# Side-chain edits in an antibody Fv directed at ArcR

The target is the crp-type HTH domain of ArcR, an HTH-type transcriptional regulator from Staphylococcus aureus.

Target sequence: KFAKDRIIKLLCHLCQTVGYDQDEFYEIKQFLTIQLMSDMAGISRETAGHIIHELKDEKLVVKDHKNWLVSKHL

Starting Fv, numbered sequentially along each chain: VH: EVQLVESGGGLVQPGGSLRLSCAASGFRFYLYDMNWVRQAPGKGLEWVGQIEDKADGYTTHYAESVKGRFTISRDDSKNSLYLQMNSLKTEDTAVYYCARSTAVKGRGMNYWGQGTTVTVSS VL: DIVMTQTPLSLSVTPGQPASISCKSSQSLVSSKGKKRLNWVLQKPGQSPQRLIYEASKRDSGVPDRFSGSGSGTDFTLKISRVEAEDVGVYYCMQTLSLYTFGQGTKLEIK

In silico complex, binder last:
């Protein structure tokens, strides 16, 4: 709950600061891993991984090659 | 800008075959489920079928009225969607639209092409 | 299969007056996550269809606020508070719970 909100806030912040407009998504071209997300959100890597998997299942987040796509509806 | 352009429509006799194409541009085609929707003259819209994106294994779904006769395929390297129509019937006469589903599931189709006309007549 | 039924099938409205279109589904369109899987689609004369409303009540970008959607479960309504000449066309409800199914359409005309 708290952890999911933290990841969502992090992703929204990254979209706002460095995101590129890509239709239904913002593209984050900077290096970003699940480990980095967990560090920045202050949660375990395992927890961040589960949250990202859940977001991927809903197509709210997509890993496209090296870049992350984040839905504008996140 | 997102664009979808259908082509390949025409006049065909009952029992014949026809292949429609939809050229996509302005978005990352492989991330989206793609649909065919048709509209018979003076009638309402009818969903024909869908092909899911690469991540979901390109699974196809069809309306019962076309199952076994129509085949949807896509070529992500060419940003193209296809509809192979076999054993055509007069009731298949319609304008056929290519439509893109939203990436987030369950929000419908947010971009449509101009349509291509198929006429099945003796 | 989900069956979608619209009423009325045709509607003639004096400009400036309200319009209301009903859509009923053969089963609930509320997903396990509480999302209302109902769209409204407009086809203006000579044009391709365009989405107006998704998730029963959320307007697409550029859709005037005189359009409003409501409803839940099996009963949904599209309202136009003041009909304008540009609103002429055929309005379809469409379920998005299990693939897609359109209603029969409601033709809106100006009287």
């Amino acid at each position: 709950k708290f952890a999911k909100d933290r990841i969502i806030k992090l992703l929204c912040h990254l979209c706002q600061t460095v995101g590129y407009d890509q239709d239904e998504f913002y593209e984050i071209k900077q290096f970003l891993t699940i480990q980095l997300m967990s560090d920045m959100a202050g949660i375990s890597r395992e927890t961040a991984g589960h949250i990202i998997h859940e977001l991927k299942d809903e197509k709210l987040v997509v890993k496209d090659h090296k870049n992350w796509l984040v839905s504008k509806h996140l | 800008e997102v664009q979808l352009v259908e082509s390949g429509g025409g006049l065909v006799q009952p029992g014949g075959s026809l292949r429609l194409s939809c050229a996509a541009s302005g978005f990352r085609f492989y991330l989206y489920d793609m649909n065919w929707v048709r509209q018979a003259p003076g009638k309402g819209l009818e969903w024909v079928g869908q092909i899911e994106d690469k991540a979901d294994g390109y699974t196809t779904h069809y309306a019962e009225s076309v199952k076994g006769r129509f085949t949807i395929s896509r070529d992500d390297s060419k940003n193209s969607l296809y509809l192979q129509m076999n054993s055509l019937k007069t009731e298949d006469t319609a304008v056929y639209y290519c439509a893109r589903s939203t990436a987030v599931k369950g929000r419908g189709m947010n971009y449509w092409g101009q349509g291509t006309t198929v006429t099945v007549s003796s | 299969d989900i069956v979608m039924t619209q009423t009325p099938l045709s509607l003639s409205v004096t400009p400036g007056q309200p319009a209301s279109i009903s859509c009923k589904s053969s089963q609930s369109l509320v997903s396990s996550k509480g999302k209302k899987r109902l769209n409204w689609v407009l086809q203006k004369p000579g044009q391709s269809p365009q989405r107006l409303i998704y998730e029963a009540s959320k307007r697409d970008s550029g859709v005037p606020d005189r359009f409003s959607g409501s409803g839940s479960g099996t009963d949904f309504t599209l309202k136009i508070s003041r009909v304008e000449a540009e609103d002429v066309g055929v309005y379809y409800c469409m379920q998005t719970l299990s693939l897609y199914t359109f209603g029969q359409g409601t033709k809106l005309e100006i009287k």

All structures and binding outcomes described here are computed predictions, and none has been measured.

## Design 1

The starting Fv is the first reference, the best design so far. The edit is VH alanine 55 to aspartate, at a CDR-H2 position that only grazes target Lys59. With this edit, the complex is predicted to stay about as stable as before, and the reference stands. VH Asp55 merely brushes target Lys59 and Val62, forming no salt bridge, which may explain the indifference.

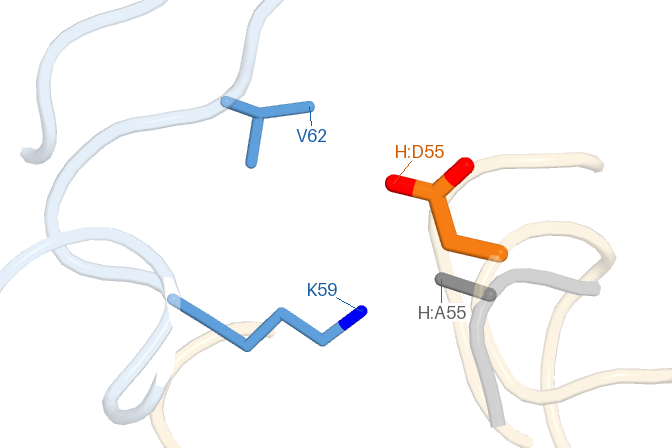
VH alanine 55 (gray) to aspartate (orange), with target Lys59 and Val62 in blue. Only one of the repeated predictions is pictured each time, with dashes for its possible hydrogen bonds; only those that persist from model to model count as bonds in the text.

## Design 2

VH arginine 28 to histidine replaces a CDR-H1 residue that forms salt bridges with target Glu27 and Asp64. Predicted affinity is compromised, and the edit is dropped. No reliable pose emerges, but histidine, shorter and mostly uncharged, is probably a poor partner for these carboxylates.

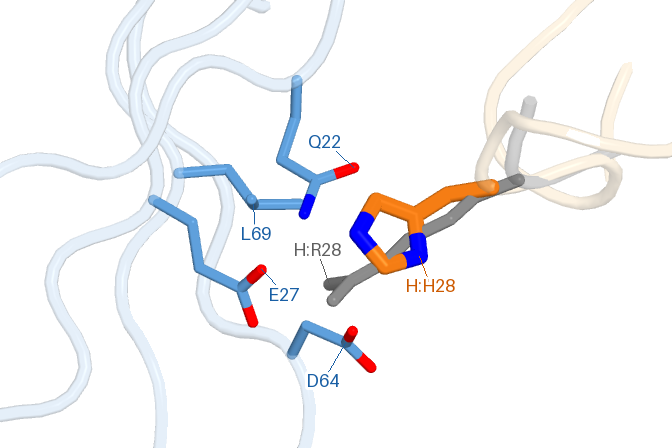
VH arginine 28 to histidine, with target Gln22, Glu27, Asp64 and Leu69.

## Design 3

VH arginine 28 to glutamine alters the same partner of target Glu27 and Asp64. With glutamine, the binder is expected to grip the target less well, so arginine stays. The modelled complex is uncertain, though the result suggests that a neutral hydrogen-bond donor cannot replace the positive charge.

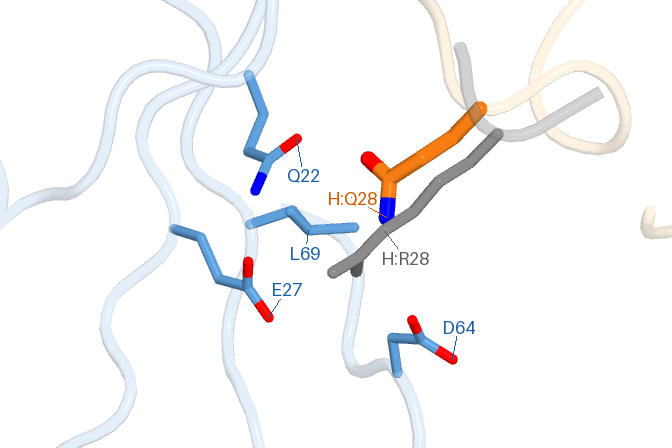
VH arginine 28 to glutamine, with target Gln22, Glu27, Asp64 and Leu69.

## Design 4

VH alanine 103 to valine enlarges a CDR-H3 residue that rests against target Phe25 and hydrogen-bonds through its backbone to target Glu24. Should valine be adopted, the target is predicted to be held more weakly, and the reference is kept. The new contacts cannot be assigned with confidence; a branched side chain may crowd this spot.

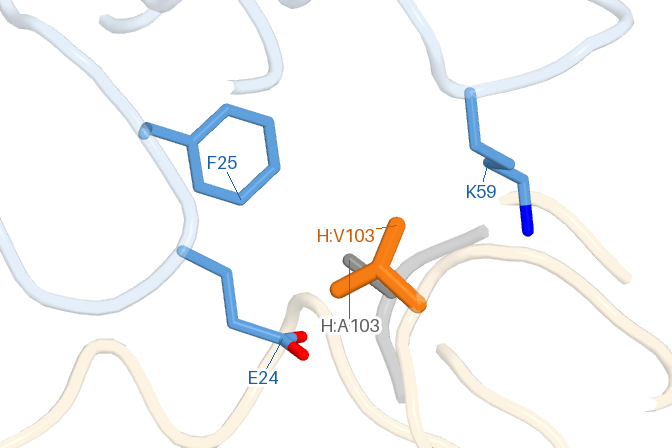
VH alanine 103 to valine, with target Glu24, Phe25 and Lys59.

## Design 5

VH arginine 28 to asparagine puts a short amide in place of the side chain bridging target Glu27 and Asp64. Owing to this edit, the modelled complex weakens, and arginine is retained. There is no dependable structure to inspect, but asparagine presumably lacks both the charge and the reach required.

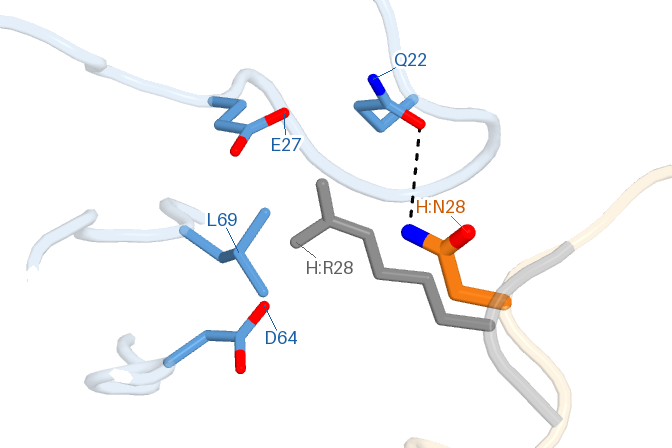
VH arginine 28 to asparagine, with target Gln22, Glu27, Asp64 and Leu69.

## Design 6

VH alanine 55 to aspartate is combined with VH lysine 105 to proline. The alanine grazes target Lys59, and the CDR-H3 lysine lies near that residue's like charge. Predicted affinity falls sharply, and neither edit is kept. The pose is unresolved. Since the aspartate alone makes little difference in design 1, suspicion falls on proline, which may distort the loop backbone.

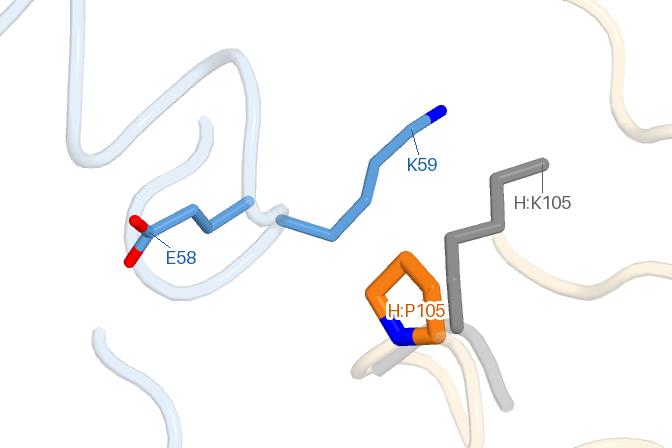
VH lysine 105 to proline, with target Glu58 and Lys59.

## Design 7

VH threonine 102 to proline changes a CDR-H3 residue in marginal contact with target Glu24. With proline here, the binder's computed grip is about the same, and the reference is unchanged. VH Pro102 touches target Glu24 just as lightly, suggesting that little depends on this side chain.

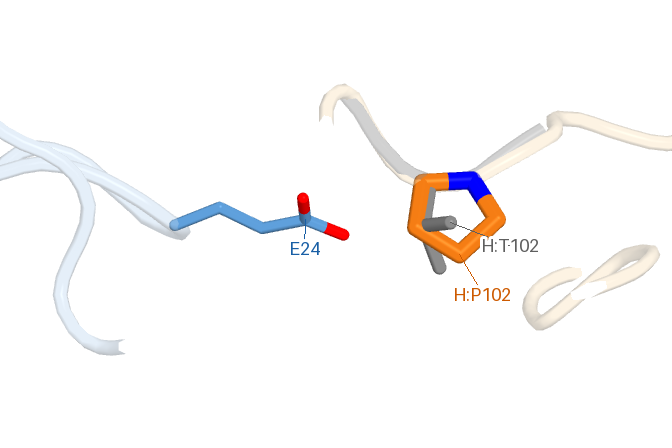
VH threonine 102 to proline, with target Glu24.

## Design 8

VH arginine 107 to leucine replaces a CDR-H3 residue that hydrogen-bonds to target His73 and packs against it. With leucine adopted, the target is predicted to be held far more tightly, and this design becomes the reference. VH Leu107 gives up the hydrogen bond but keeps the packing, and the framework residue VL Tyr54 now also meets target His73. A compact nonpolar side chain probably lets the ring settle against both chains.

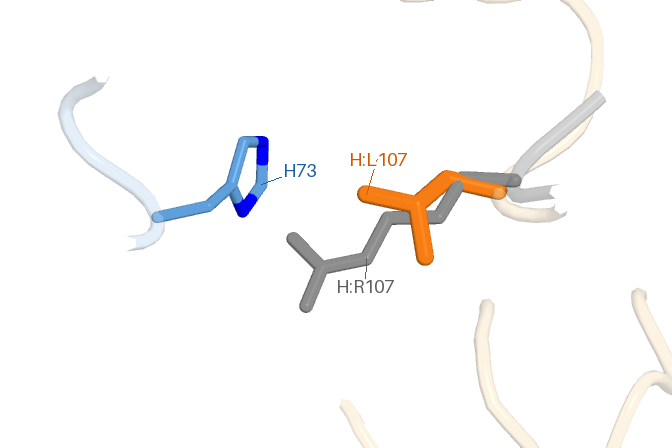
VH arginine 107 to leucine, with target His73.

## Design 9

VH leucine 107 to histidine is paired with VL leucine 97 to tyrosine. The former leucine lies against target His73, while the latter, in CDR-L3, has no persistent target contact. Owing to these edits, the complex is predicted to weaken greatly, and both are discarded. VH His107 still touches target His73, but VL Tyr54 no longer does, and VL Tyr97 finds no steady partner. A polar ring may upset the packing here, although the effects of the edits cannot be separated.

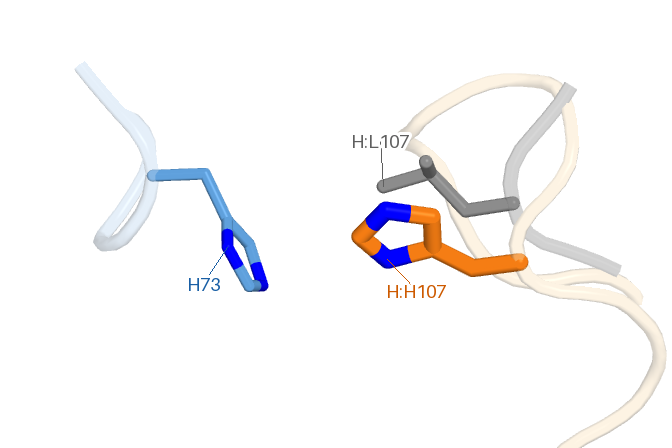
VH leucine 107 to histidine, with target His73.

## Design 10

VH aspartate 53 to tryptophan, in CDR-H2, accompanies VL lysine 33 to histidine, in CDR-L1. The old residues form salt bridges with target Lys59 and Glu58, respectively. Predicted affinity is improved, and both edits join VH Leu107 in the reference.

VH Trp53 lies against target Lys59 and Val62, while VL His33 makes no lasting contact. VH Leu31 gains a backbone hydrogen bond to target Lys59 and packing on target Leu69, and VH Asp56 loses its salt bridge to that lysine. Broad aromatic packing may outweigh ion pairs that compete with water, but neither edit is tested alone.

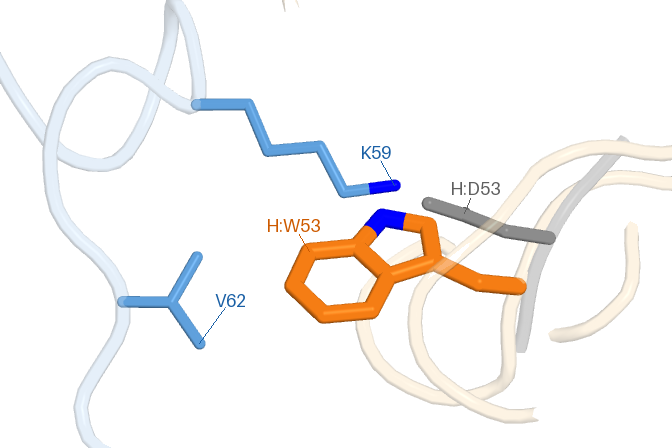
VH aspartate 53 to tryptophan, with target Lys59 and Val62.

## Design 11

VH leucine 31 to glutamate adds a charge where CDR-H1 contacts target Leu69 and, through its backbone, Lys59. With glutamate, the binder is expected to grip far less well, so leucine stays. The pose shifts: VH Glu31 meets target Gln22 and Asp23 and hydrogen-bonds to the target backbone at Asp23 and Glu24. VH Arg28 loses its salt bridges, and VH Tyr30 its hydrogen bond to target Asp64. These losses, together with repulsion from target Asp23, plausibly explain the decline.

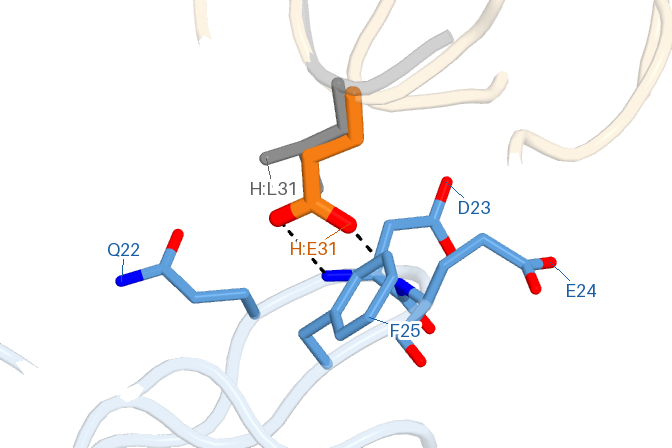
VH leucine 31 to glutamate, with the old binder laid onto the new pose beside target Gln22, Asp23, Glu24 and Phe25.

## Design 12

VH alanine 103 to arginine lengthens the residue that sits against target Phe25 and bonds through its backbone to target Glu24. Should arginine be adopted, the predicted hold is weaker, and alanine is kept. VH Arg103 preserves the backbone bond but leaves target Phe25 to lie along Glu24, Lys59 and Val62. Hydrogen bonds from VH Leu31 to target Lys59 and from VH Asn110 to target Glu24 disappear, suggesting that the added bulk displaces its neighbours.

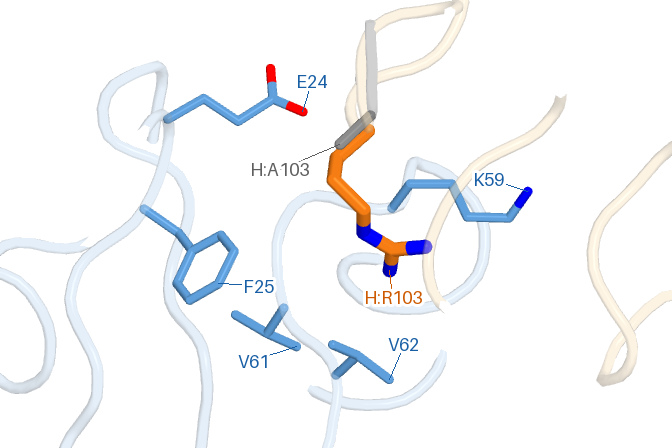
VH alanine 103 to arginine, with target Glu24, Phe25, Lys59, Val61 and Val62.

## Design 13

VH arginine 28 to histidine is now made in the current reference, where arginine touches target Gln22 and pairs with Glu27 and Asp64. Owing to this edit, the computed complex weakens greatly, and the reference stands. VH His28 contacts only target Leu69, while VH Tyr32 loses its hydrogen bond to target Asp23 and VH Trp53 leaves target Val62. The arginine's salt bridges thus appear to position the surrounding loops as well.

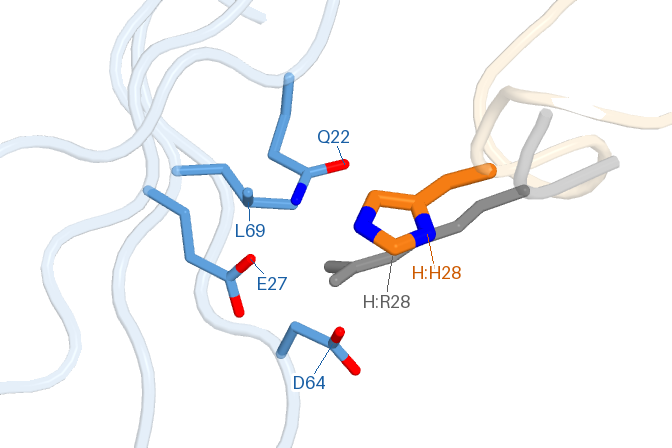
VH arginine 28 to histidine, with target Gln22, Glu27, Asp64 and Leu69.

## Design 14

VH arginine 100 to histidine changes the CDR-H3 residue that forms salt bridges with target Asp23 and Glu24. Predicted affinity is severely compromised, and the edit is dropped. VH His100 has no stable target contact, VH Asn110 loses its bond to target Glu24, and VH Arg28 parts from target Asp64. New contacts from VH Glu1 and VH Val2 to target Gln22 seem unable to make up for the missing charge.

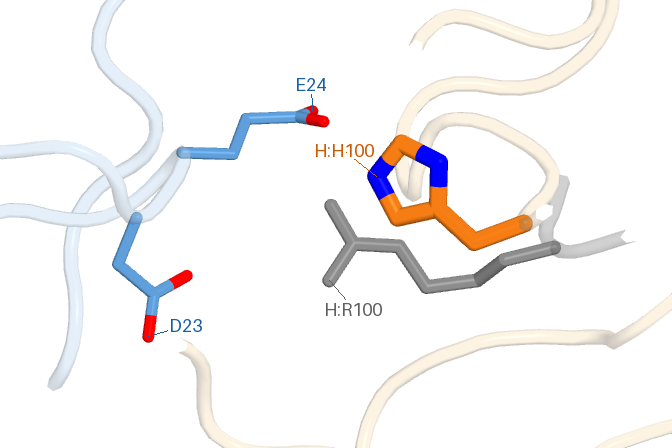
VH arginine 100 to histidine, with target Asp23 and Glu24.

## Design 15

VH arginine 100 to histidine is combined with VH alanine 103 to proline. The arginine pairs with target Asp23 and Glu24, and the alanine contacts target Glu24 and Phe25. With both edits, the modelled grip is far worse, and neither is kept. VH His100 hydrogen-bonds to target Asp23, and VH Pro103 packs against target Phe25 and Lys59. The salt bridges are gone, as is the backbone bond to target Glu24, which proline cannot donate. Design 14 suggests that losing the arginine could suffice, leaving proline's share unclear.

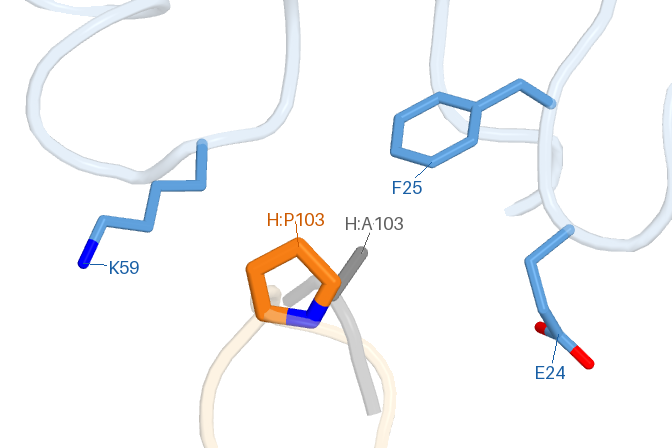
VH alanine 103 to proline, with target Glu24, Phe25 and Lys59.

## Design 16

VH alanine 55 to aspartate is made in the current reference, where the alanine has no steady target contact. With aspartate adopted, the target is expected to be held slightly more tightly, and this design becomes the reference. VH Asp55 likewise stays clear of the target, although VH Tyr32 regains packing on target Glu24 that was lost in design 10. No direct contact of the aspartate explains the small gain.

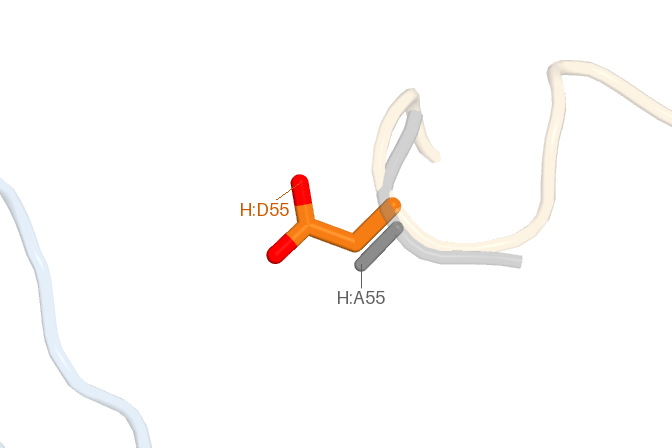
VH alanine 55 to aspartate, with no target residue close enough to be drawn.

## The final design and what the predictions favor

Design 16 is the best overall, with a confidently modelled interface and far better predicted binding than the starting Fv. It carries VH aspartate 53 to tryptophan, VH alanine 55 to aspartate, VH arginine 107 to leucine and VL lysine 33 to histidine.

Final sequence: VH: EVQLVESGGGLVQPGGSLRLSCAASGFRFYLYDMNWVRQAPGKGLEWVGQIEWKDDGYTTHYAESVKGRFTISRDDSKNSLYLQMNSLKTEDTAVYYCARSTAVKGLGMNYWGQGTTVTVSS VL: DIVMTQTPLSLSVTPGQPASISCKSSQSLVSSHGKKRLNWVLQKPGQSPQRLIYEASKRDSGVPDRFSGSGSGTDFTLKISRVEAEDVGVYYCMQTLSLYTFGQGTKLEIK

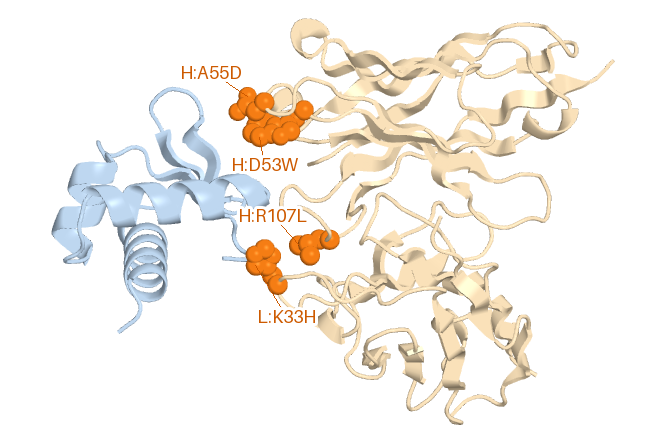
The final complex, with the target pale blue, the binder pale orange and the side chains that differ from the start as orange spheres.

The predictions favor long, positive side chains opposite the target's acidic residues: VH Arg28 for Glu27 and Asp64, and VH Arg100 for Asp23 and Glu24. Hydrogen bonds from VH Tyr30, VH Tyr32 and VH Asn110 support these anchors. Elsewhere the models prefer nonpolar packing, with VH Leu107 and VL Tyr54 against target His73, VH Leu31 against target Leu69, and the small VH Ala103 against target Phe25. VH Trp53, over target Lys59 and Val62, is also favored, though only its combination with VL His33 is examined.

The predictions argue against shorter, neutral replacements for either anchoring arginine, an acid at VH position 31, added bulk at VH position 103 and, probably, proline at VH position 105, whose backbone bonds to that of target Glu58 in the final model. Salt bridges are therefore not of equal worth here: those to target Glu58 and Lys59 can apparently be traded for packing, whereas those of the anchoring arginines are best preserved.